The target was large ribosomal subunit protein bL21: MYAIVLIGNKQYKVSEGESILVDKLLKNDGEELVIESVLMINKESESIIGNPSIKNAKVIAEVTTQTKGPKVISFKRRRKKGYKKTRGHRTELTELKIKKIQVE

The starting antibody Fv, with its heavy chain (HC) and light chain (LC) each numbered sequentially, was: VH: QVQLVQSGAEVKKPGASVKVSCKGSGYTFKDSFIHWVRQAPGQRLEWIGEINPKRGKAYYNQKFKGRVTLTVDISASTAYMELSSLRSEDTAVYYCARDASELSSGSLLDVWGQGTLVTVSS VL: DVVMTQSPLSLPVTPGEPASISCRSSQSDFNENQLETVNWYLQKPGQSPQLLIYGSLFRASGVPDRFSGSGSGTDFTLKISRVEAEDVGVYYCMQDWYGFYTFGQGTKVEIK

Predicted complex (target, then binder):
């Protein structure tokens, strides 16, 4: 089971128990985040799709670490040609632990 | 009402510097990033950089790094963009914009200043 | 570098008819968890840009429901269900790629 959520101005694919990196949030480590902009939930053989968000759906996450990303973000497939370099100048990221995906 | 008000038009010679101000009102200035974007005549919008007013930390488009400096004066609720070593191709309207992202990072440029025309000519 | 490519660059419209503007990003999703989005801005004649759509899908406050956004991956679309005279101007898509902001070329919408 996974969900697609909006955090800040970007969409994220999240699963329960997963840790993800998002753009820096103004939250303290250990603080719980309730994400209510849930665009889609895929579970087993069915999907729930919002318009644009699913009413009464939410994702519970915990802020685990404030961290710094690389100074330059490079898109590069391992053992493949095709290299894209982005001018990522933000180095501040927030790590979130995805605790629960709820639909009521 | 949230507003960003910019300083007036400037005419500069090549090699000079210009400093554009952007005063915010109607919101807590330190809680939102200020972005700077320019538009040369007939050209697309071009992002210059952004600054976190609370920390004074600026981030720059590499094209302008070394020639642009972003600063803030929190007590005056004002952001500044200084562009040095001006060239004729720097002739553009320069905008400031507030990032309305509630999560501190973003791209929700919901309030824009009126623009400041900077003309670089000999 | 991320390049945002809009189509068409010029869009003459008749009031009351629908309009559609495409935006393509040169950059696909990099992070398996992160899906890239676009914002749409309108710059009316003689005015500063204004935010229309964020997160590819969501209307900004005060934006009429005749505006809608869609798309994912590298292909994004802005639709106007019924163009009004006040909708003339230049439409820009924009992408935030890891804190670097890139605008499309703009699509000039004008009454024919």
């Amino acid at each position: 089971m996974y969900a697609i959520v909006l955090i800040g101005n970007k969409q994220y694919k999240v699963s329960e128990g997963e840790s993800i990196l998002v753009d820096k949030l103004l939250k303290n480590d250990g603080e719980e985040l309730v994400i209510e902009s849930v665009l889609m939930i895929n579970k087993e053989s069915e999907s729930i799709i919002g318009n644009p968000s699913i009413k009464n759906a939410k994702v519970i996450a915990e802020v685990t670490t404030q961290t710094k990303g690389p100074k330059v973000i490079s898109f590069k497939r391992r053992r493949k040609k095709g290299y894209k370099k982005t001018r990522g100048h933000r180095t501040e990221l927030t790590e979130l632990k995805i605790k629960k995906i709820q639909v009521e | 009402q949230v507003q960003l008000v910019q300083s007036g038009a400037e005419v500069k010679k090549p090699g000079a510097s210009v400093k554009v101000s952007c005063k915010g009102s109607g919101y807590t200035f330190k809680d939102s990033f200020i972005h700077w974007v320019r538009q040369a005549p007939g050209q697309r919008l071009e992002w210059i950089g952004e600054i976190n007013p609370k920390r004074g930390k600026a981030y720059y488009n590499q094209k302008f790094k070394g020639r642009v400096t972003l600063t803030v004066d929190i007590s005056a609720s004002t952001a500044y963009m200084e562009l040095s070593s001006l060239r004729s191709e720097d002739t553009a309207v320069y905008y400031c914009a507030r990032d309305a992202s509630e999560l501190s990072s973003g791209s929700l440029l919901d309030v824009w200043g009126q623009g400041t025309l900077v003309t670089v000519s000999s | 570098d991320v390049v945002m490519t809009q189509s068409p660059l010029s869009l003459p419209v008749t009031p009351g008819e629908p309009a559609s503007i495409s935006c393509r990003s040169s950059q696909s999703d990099f992070n398996e968890n992160q899906l890239e989005t676009v914002n749409w801005y309108l710059q009316k004649p003689g005015q500063s840009p204004q935010l229309l759509i964020y997160g590819s899908l969501f209307r900004a406050s005060g934006v009429p429901d005749r505006f809608s956004g869609s798309g994912s991956g590298t292909d994004f679309t802005l639709k106007i269900s019924r163009v009004e005279a006040e909708d003339v101007g230049v439409y820009y898509c924009m992408q935030d790629w890891y804190g670097f902001y890139t605008f499309g070329q703009g699509t000039k919408v004008e009454i024919k």

All structures and binding changes described here were predicted by computer, not measured.

The first variant carried LC F100→P, replacing a CDR-L3 ring that rested against target R87. This binder was predicted to bind less avidly than the starting design. The model could not place it reliably on the target. Proline may have cost the ring's contact or constrained the loop.

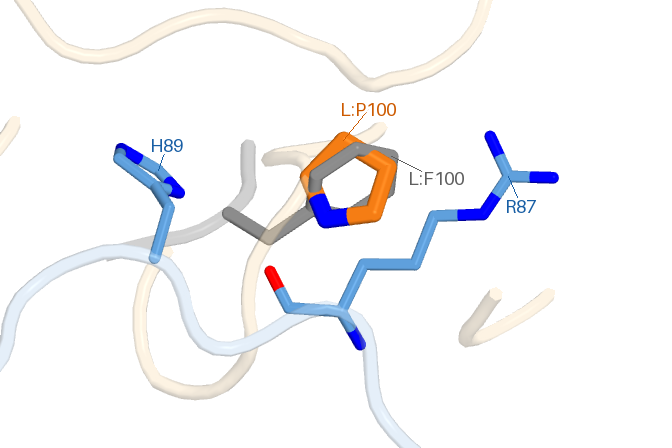
LC F100→P beside target R87 and H89, with the old side chain gray, the new one orange and target residues blue. The close-ups each come from a single predicted structure, whose polar contacts are dashed; some don't hold up in repeat predictions, and the text doesn't count them.

HC G106→W changed a CDR-H3 glycine that had no consistent contact with the target. The prediction was weaker binding. No dependable pose emerged, so contacts could not explain the loss, although tryptophan needs far more room than glycine and allows fewer backbone shapes.

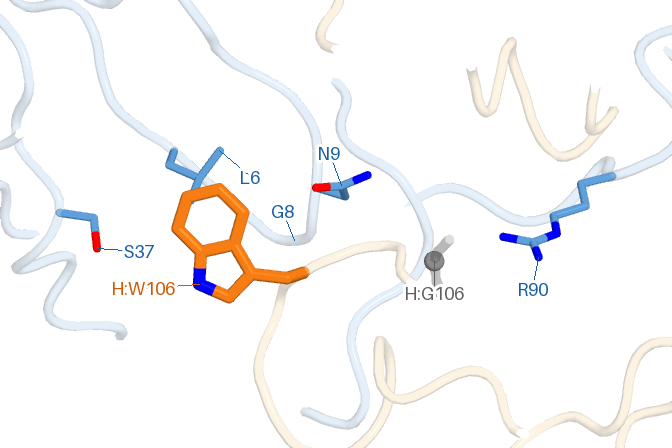
HC G106→W with target L6, G8, N9, S37 and R90.

LC F58→H altered a CDR-L2 residue lying against target L6, L39 and P52. The result was a probable impairment. The variant's placement was uncertain, but those three target residues are nonpolar, and histidine's polar ring plausibly suited them less well than phenylalanine's.

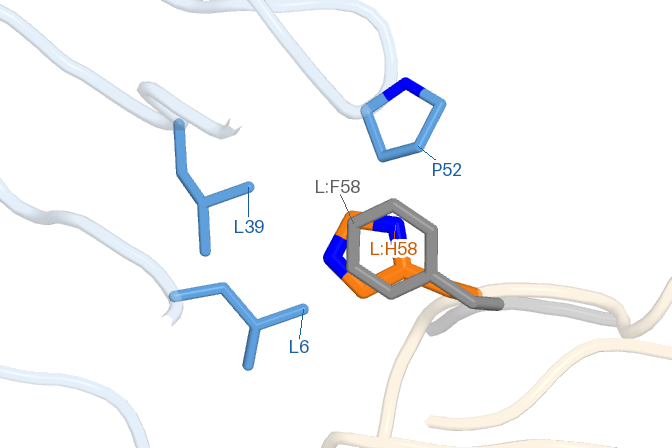
LC F58→H with target L6, L39 and P52.

Next door, LC L57→F enlarged a side chain that touched target P52. The computed outcome was a loss of binding, and the starting sequence remained the working design. The new contacts could not be established. A rigid ring may have fitted poorly in the space that leucine occupied.

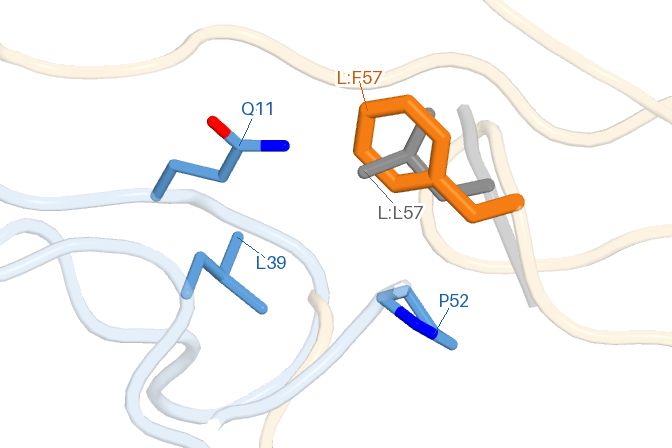
LC L57→F with target Q11, L39 and P52.

LC N31→E put a negative charge in CDR-L1, where asparagine had no lasting target contact. With it, the binder's hold was expected to tighten, and the variant became the working design. Glutamate hydrogen-bonded to target S74, and the binder shifted. HC F33 met target L26, HC K54 bonded to that residue's backbone, and HC E102 reached target L25. Meanwhile, LC N33 lost contacts with target E18 and I20 and a bond to the K13 backbone. The gain may have reflected this rearrangement as much as the new bond.

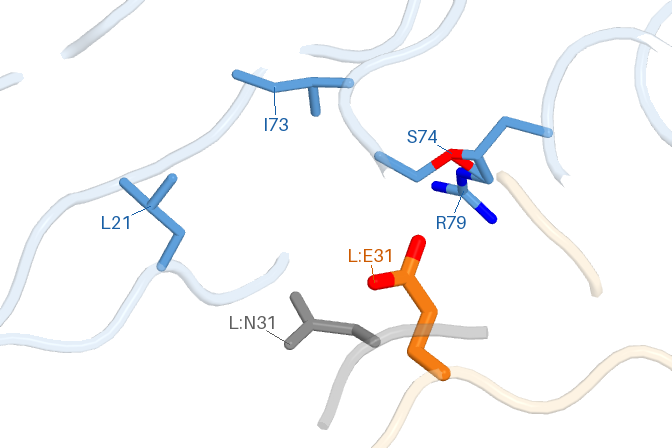
LC N31→E with target L21, I73, S74 and R79.

LC G55→P replaced a CDR-L2 glycine that now only grazed target L6 and Q11. This binder was predicted to bind far less avidly than the working design. It found no convincing pose. Proline adds bulk, restricts the backbone and lacks an amide hydrogen, any of which could have disrupted so close an approach.

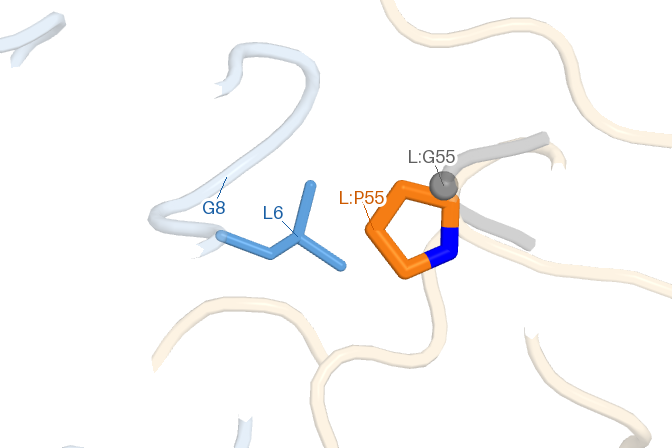
LC G55→P with target L6 and G8.

LC Y98→E exchanged a CDR-L3 ring leaning on target H89 for an acid. On this prediction, binding was about the same, and the mutation was not kept. Glutamate formed a salt bridge with target K84, which perhaps made up for the lost ring contact.

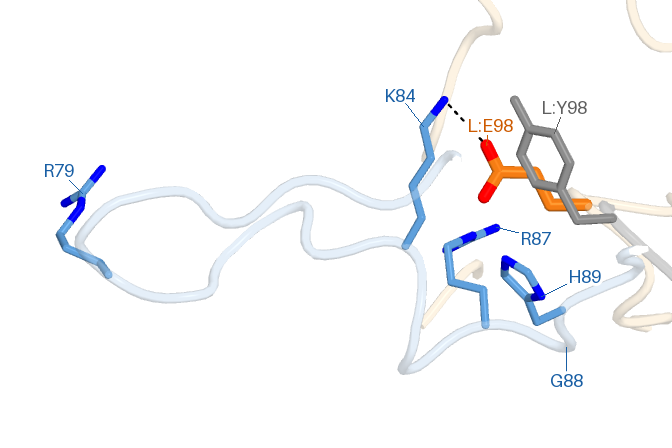
LC Y98→E with target R79, K84, R87, G88 and H89.

LC L57→W changed the CDR-L2 leucine, which by then touched both target L39 and P52. The model indicated a large impairment. It offered no trustworthy pose, but with phenylalanine also unfavorable here, the position seemed to lack room for an aromatic ring.

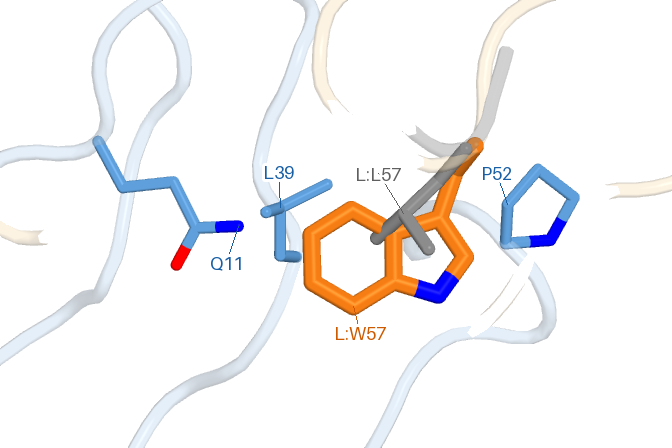
LC L57→W with target Q11, L39 and P52.

HC S107→Q lengthened a CDR-H3 serine that had bonded to target N9 at the start but had no steady partner in the working design. The predicted outcome was a gain in binding, and the mutation was carried forward. Glutamine only brushed target G8 and N9, too little to explain the gain, but the pose moved. HC D31 met target L26, HC F33 switched from target L26 to R90, and HC E102 reached target K24. Hydrogen bonds from HC K54 to target L26 and from HC Y59 to target E92 disappeared. The benefit was probably indirect.

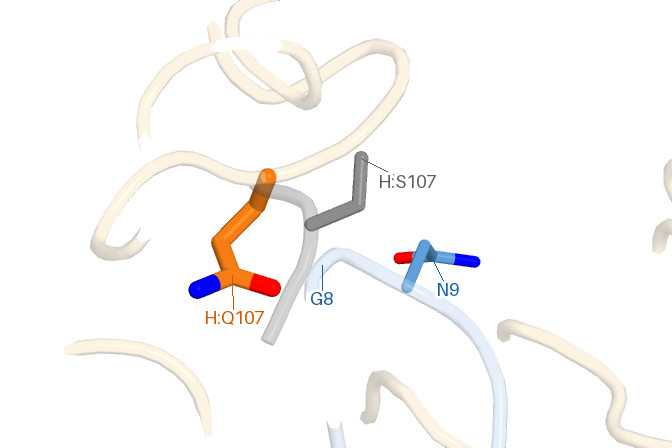
HC S107→Q with target G8 and N9.

HC E102→W replaced a CDR-H3 glutamate that lay against target K24 and L26, shared a backbone hydrogen bond with L26, and sat near the like-charged target E92. The binder's hold was expected to loosen. Tryptophan kept the packing and backbone bond and also touched target R90, while HC F33 and Y59 lost their contacts with that arginine. The large ring may have displaced better partners, outweighing new contacts elsewhere with target E92 and G8.

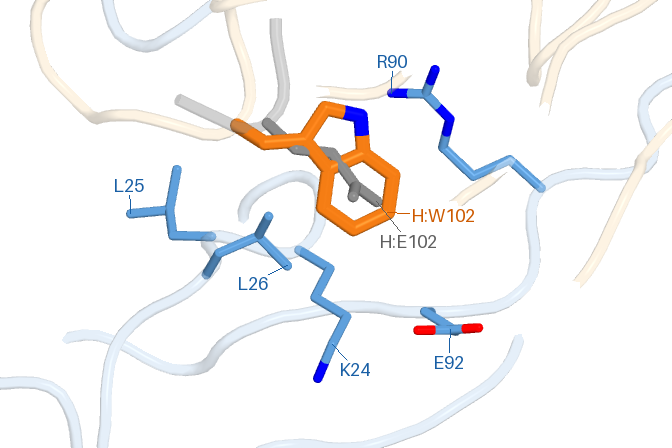
HC E102→W with target K24, L25, L26, R90 and E92.

LC F100→P was then tried in the working design, where the phenylalanine only skimmed target T86 and H89. This binder was predicted to bind far less avidly. Again it could not be placed reliably. So large a loss from such light contact suggested that proline disturbed the shape of CDR-L3.

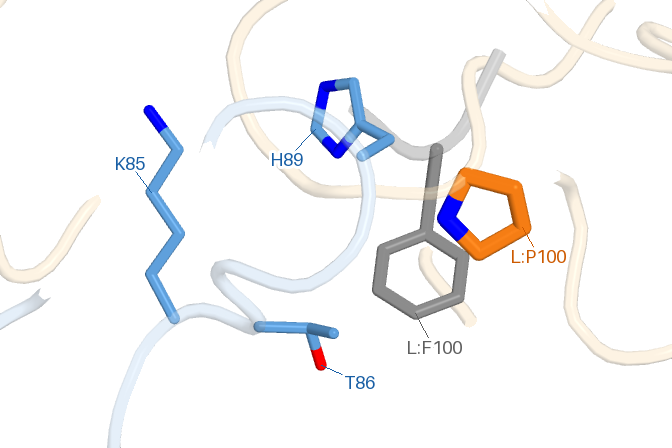
LC F100→P with target K85, T86 and H89.

HC E102→R reversed the charge of the glutamate lying against target K24 and L26, near E92. Predicted binding was essentially no different, so glutamate stayed. Arginine kept the packing and backbone bond with target L26 and hydrogen-bonded to the K24 backbone. However, the pose shifted, and HC E50 lost its salt bridge with target R90 as HC F33 moved back to L26. Gains and losses may have cancelled.

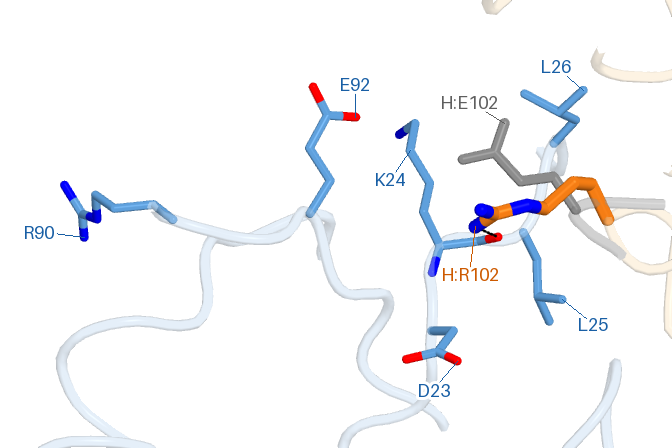
HC E102→R with target D23, K24, L25, L26, R90 and E92.

LC F100→M substituted a flexible side chain for the ring that lightly touched target T86 and H89. This was a probable impairment. Methionine found no stable partner, LC W97 and Y98 lost contact with target T86 and Y83 respectively, and HC E102 lost its backbone bond to target L26. The ring may have been bracing its neighbors.

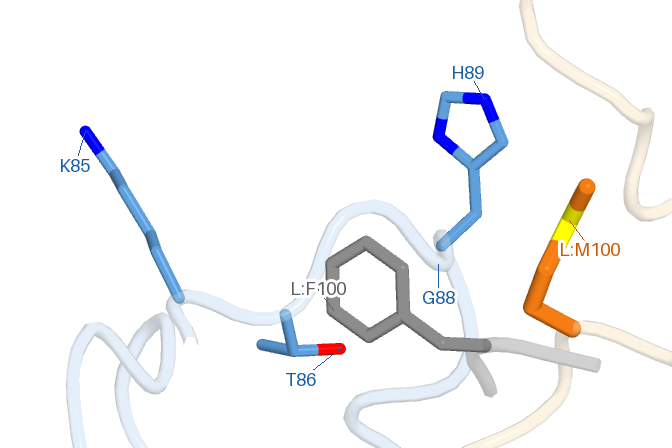
LC F100→M with target K85, T86, G88 and H89.

LC W97→H shrank a CDR-L3 side chain that rested on target Y83 and T86. The computed outcome was a gain in binding, and this variant became the working design. Histidine made a backbone-to-backbone hydrogen bond with target G88. HC E50 gained a hydrogen bond and packing with target H89, and LC Q27 reached target K85, although some packing on target K10, Y83 and R90 was lost. The smaller ring probably let the two backbones approach more closely.

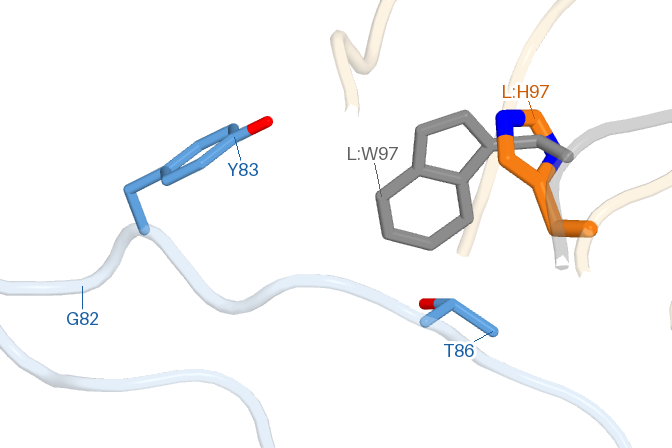
LC W97→H with target G82, Y83 and T86.

HC F33→M removed a CDR-H1 ring that lay against target R90. The binder's hold was expected to loosen, and phenylalanine was retained. Methionine touched target L26 in a shifted pose, HC E50 let go of target H89, and HC D99 lost its salt bridge with target R90. The flat ring may have helped position the arginine for its acidic partners.

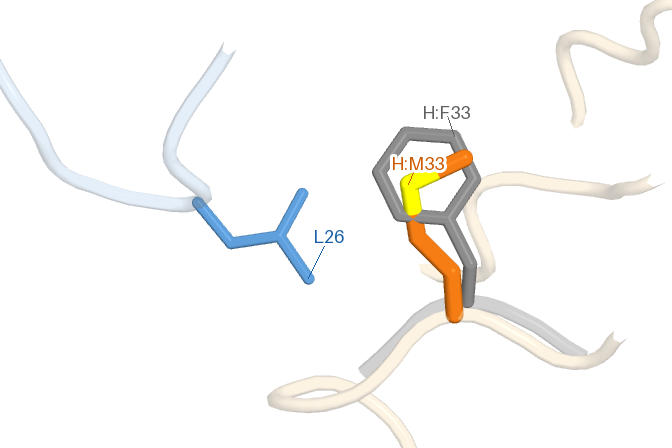
HC F33→M with target L26.

The best design overall carried LC N31→E/HC S107→Q/LC W97→H and was predicted to bind far better than the start, with moderate confidence in its modelled interface. Its sequence was: VH: QVQLVQSGAEVKKPGASVKVSCKGSGYTFKDSFIHWVRQAPGQRLEWIGEINPKRGKAYYNQKFKGRVTLTVDISASTAYMELSSLRSEDTAVYYCARDASELSSGQLLDVWGQGTLVTVSS VL: DVVMTQSPLSLPVTPGEPASISCRSSQSDFEENQLETVNWYLQKPGQSPQLLIYGSLFRASGVPDRFSGSGSGTDFTLKISRVEAEDVGVYYCMQDHYGFYTFGQGTKVEIK

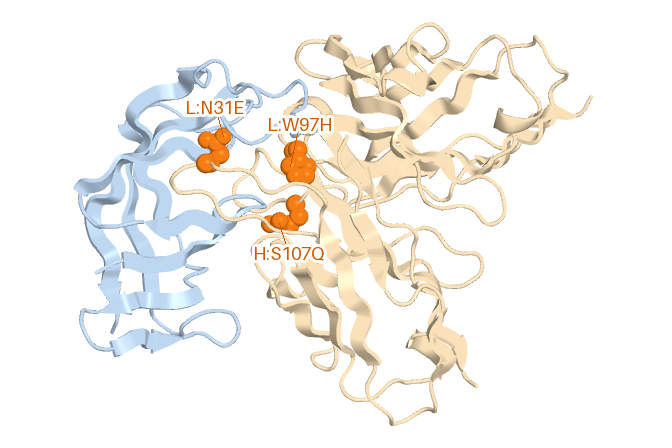
The whole final complex, with the target pale blue, the binder pale orange and side chains that differ from the start as orange spheres.

Taken together, the predictions favored a binder that matched two kinds of surface. On the target's nonpolar patch of L6, L39 and P52, they preferred leucine at LC 57 and phenylalanine at LC 58, with glycine nearby at LC 55. Along the target's basic loop, they favored acids: in the final model, LC E31 paired with target R87, and HC E50 and D99 paired with target R90, which also lay against the ring of HC F33.

Backbone hydrogen bonds supported both regions, linking LC N33 and L35 to target K13 and Q11, and LC H97 and Y98 to the target's G88–R90 stretch. Histidine at LC 97, phenylalanine at LC 100 and glutamine at HC 107 seemed to help mainly by positioning the loops, while glutamate at LC 98 and arginine at HC 102 were merely tolerated. The predictions argued against proline at LC 55 or 100, aromatic rings at LC 57, histidine at LC 58, tryptophan at HC 102 or 106, and methionine in place of the rings at HC 33 and LC 100.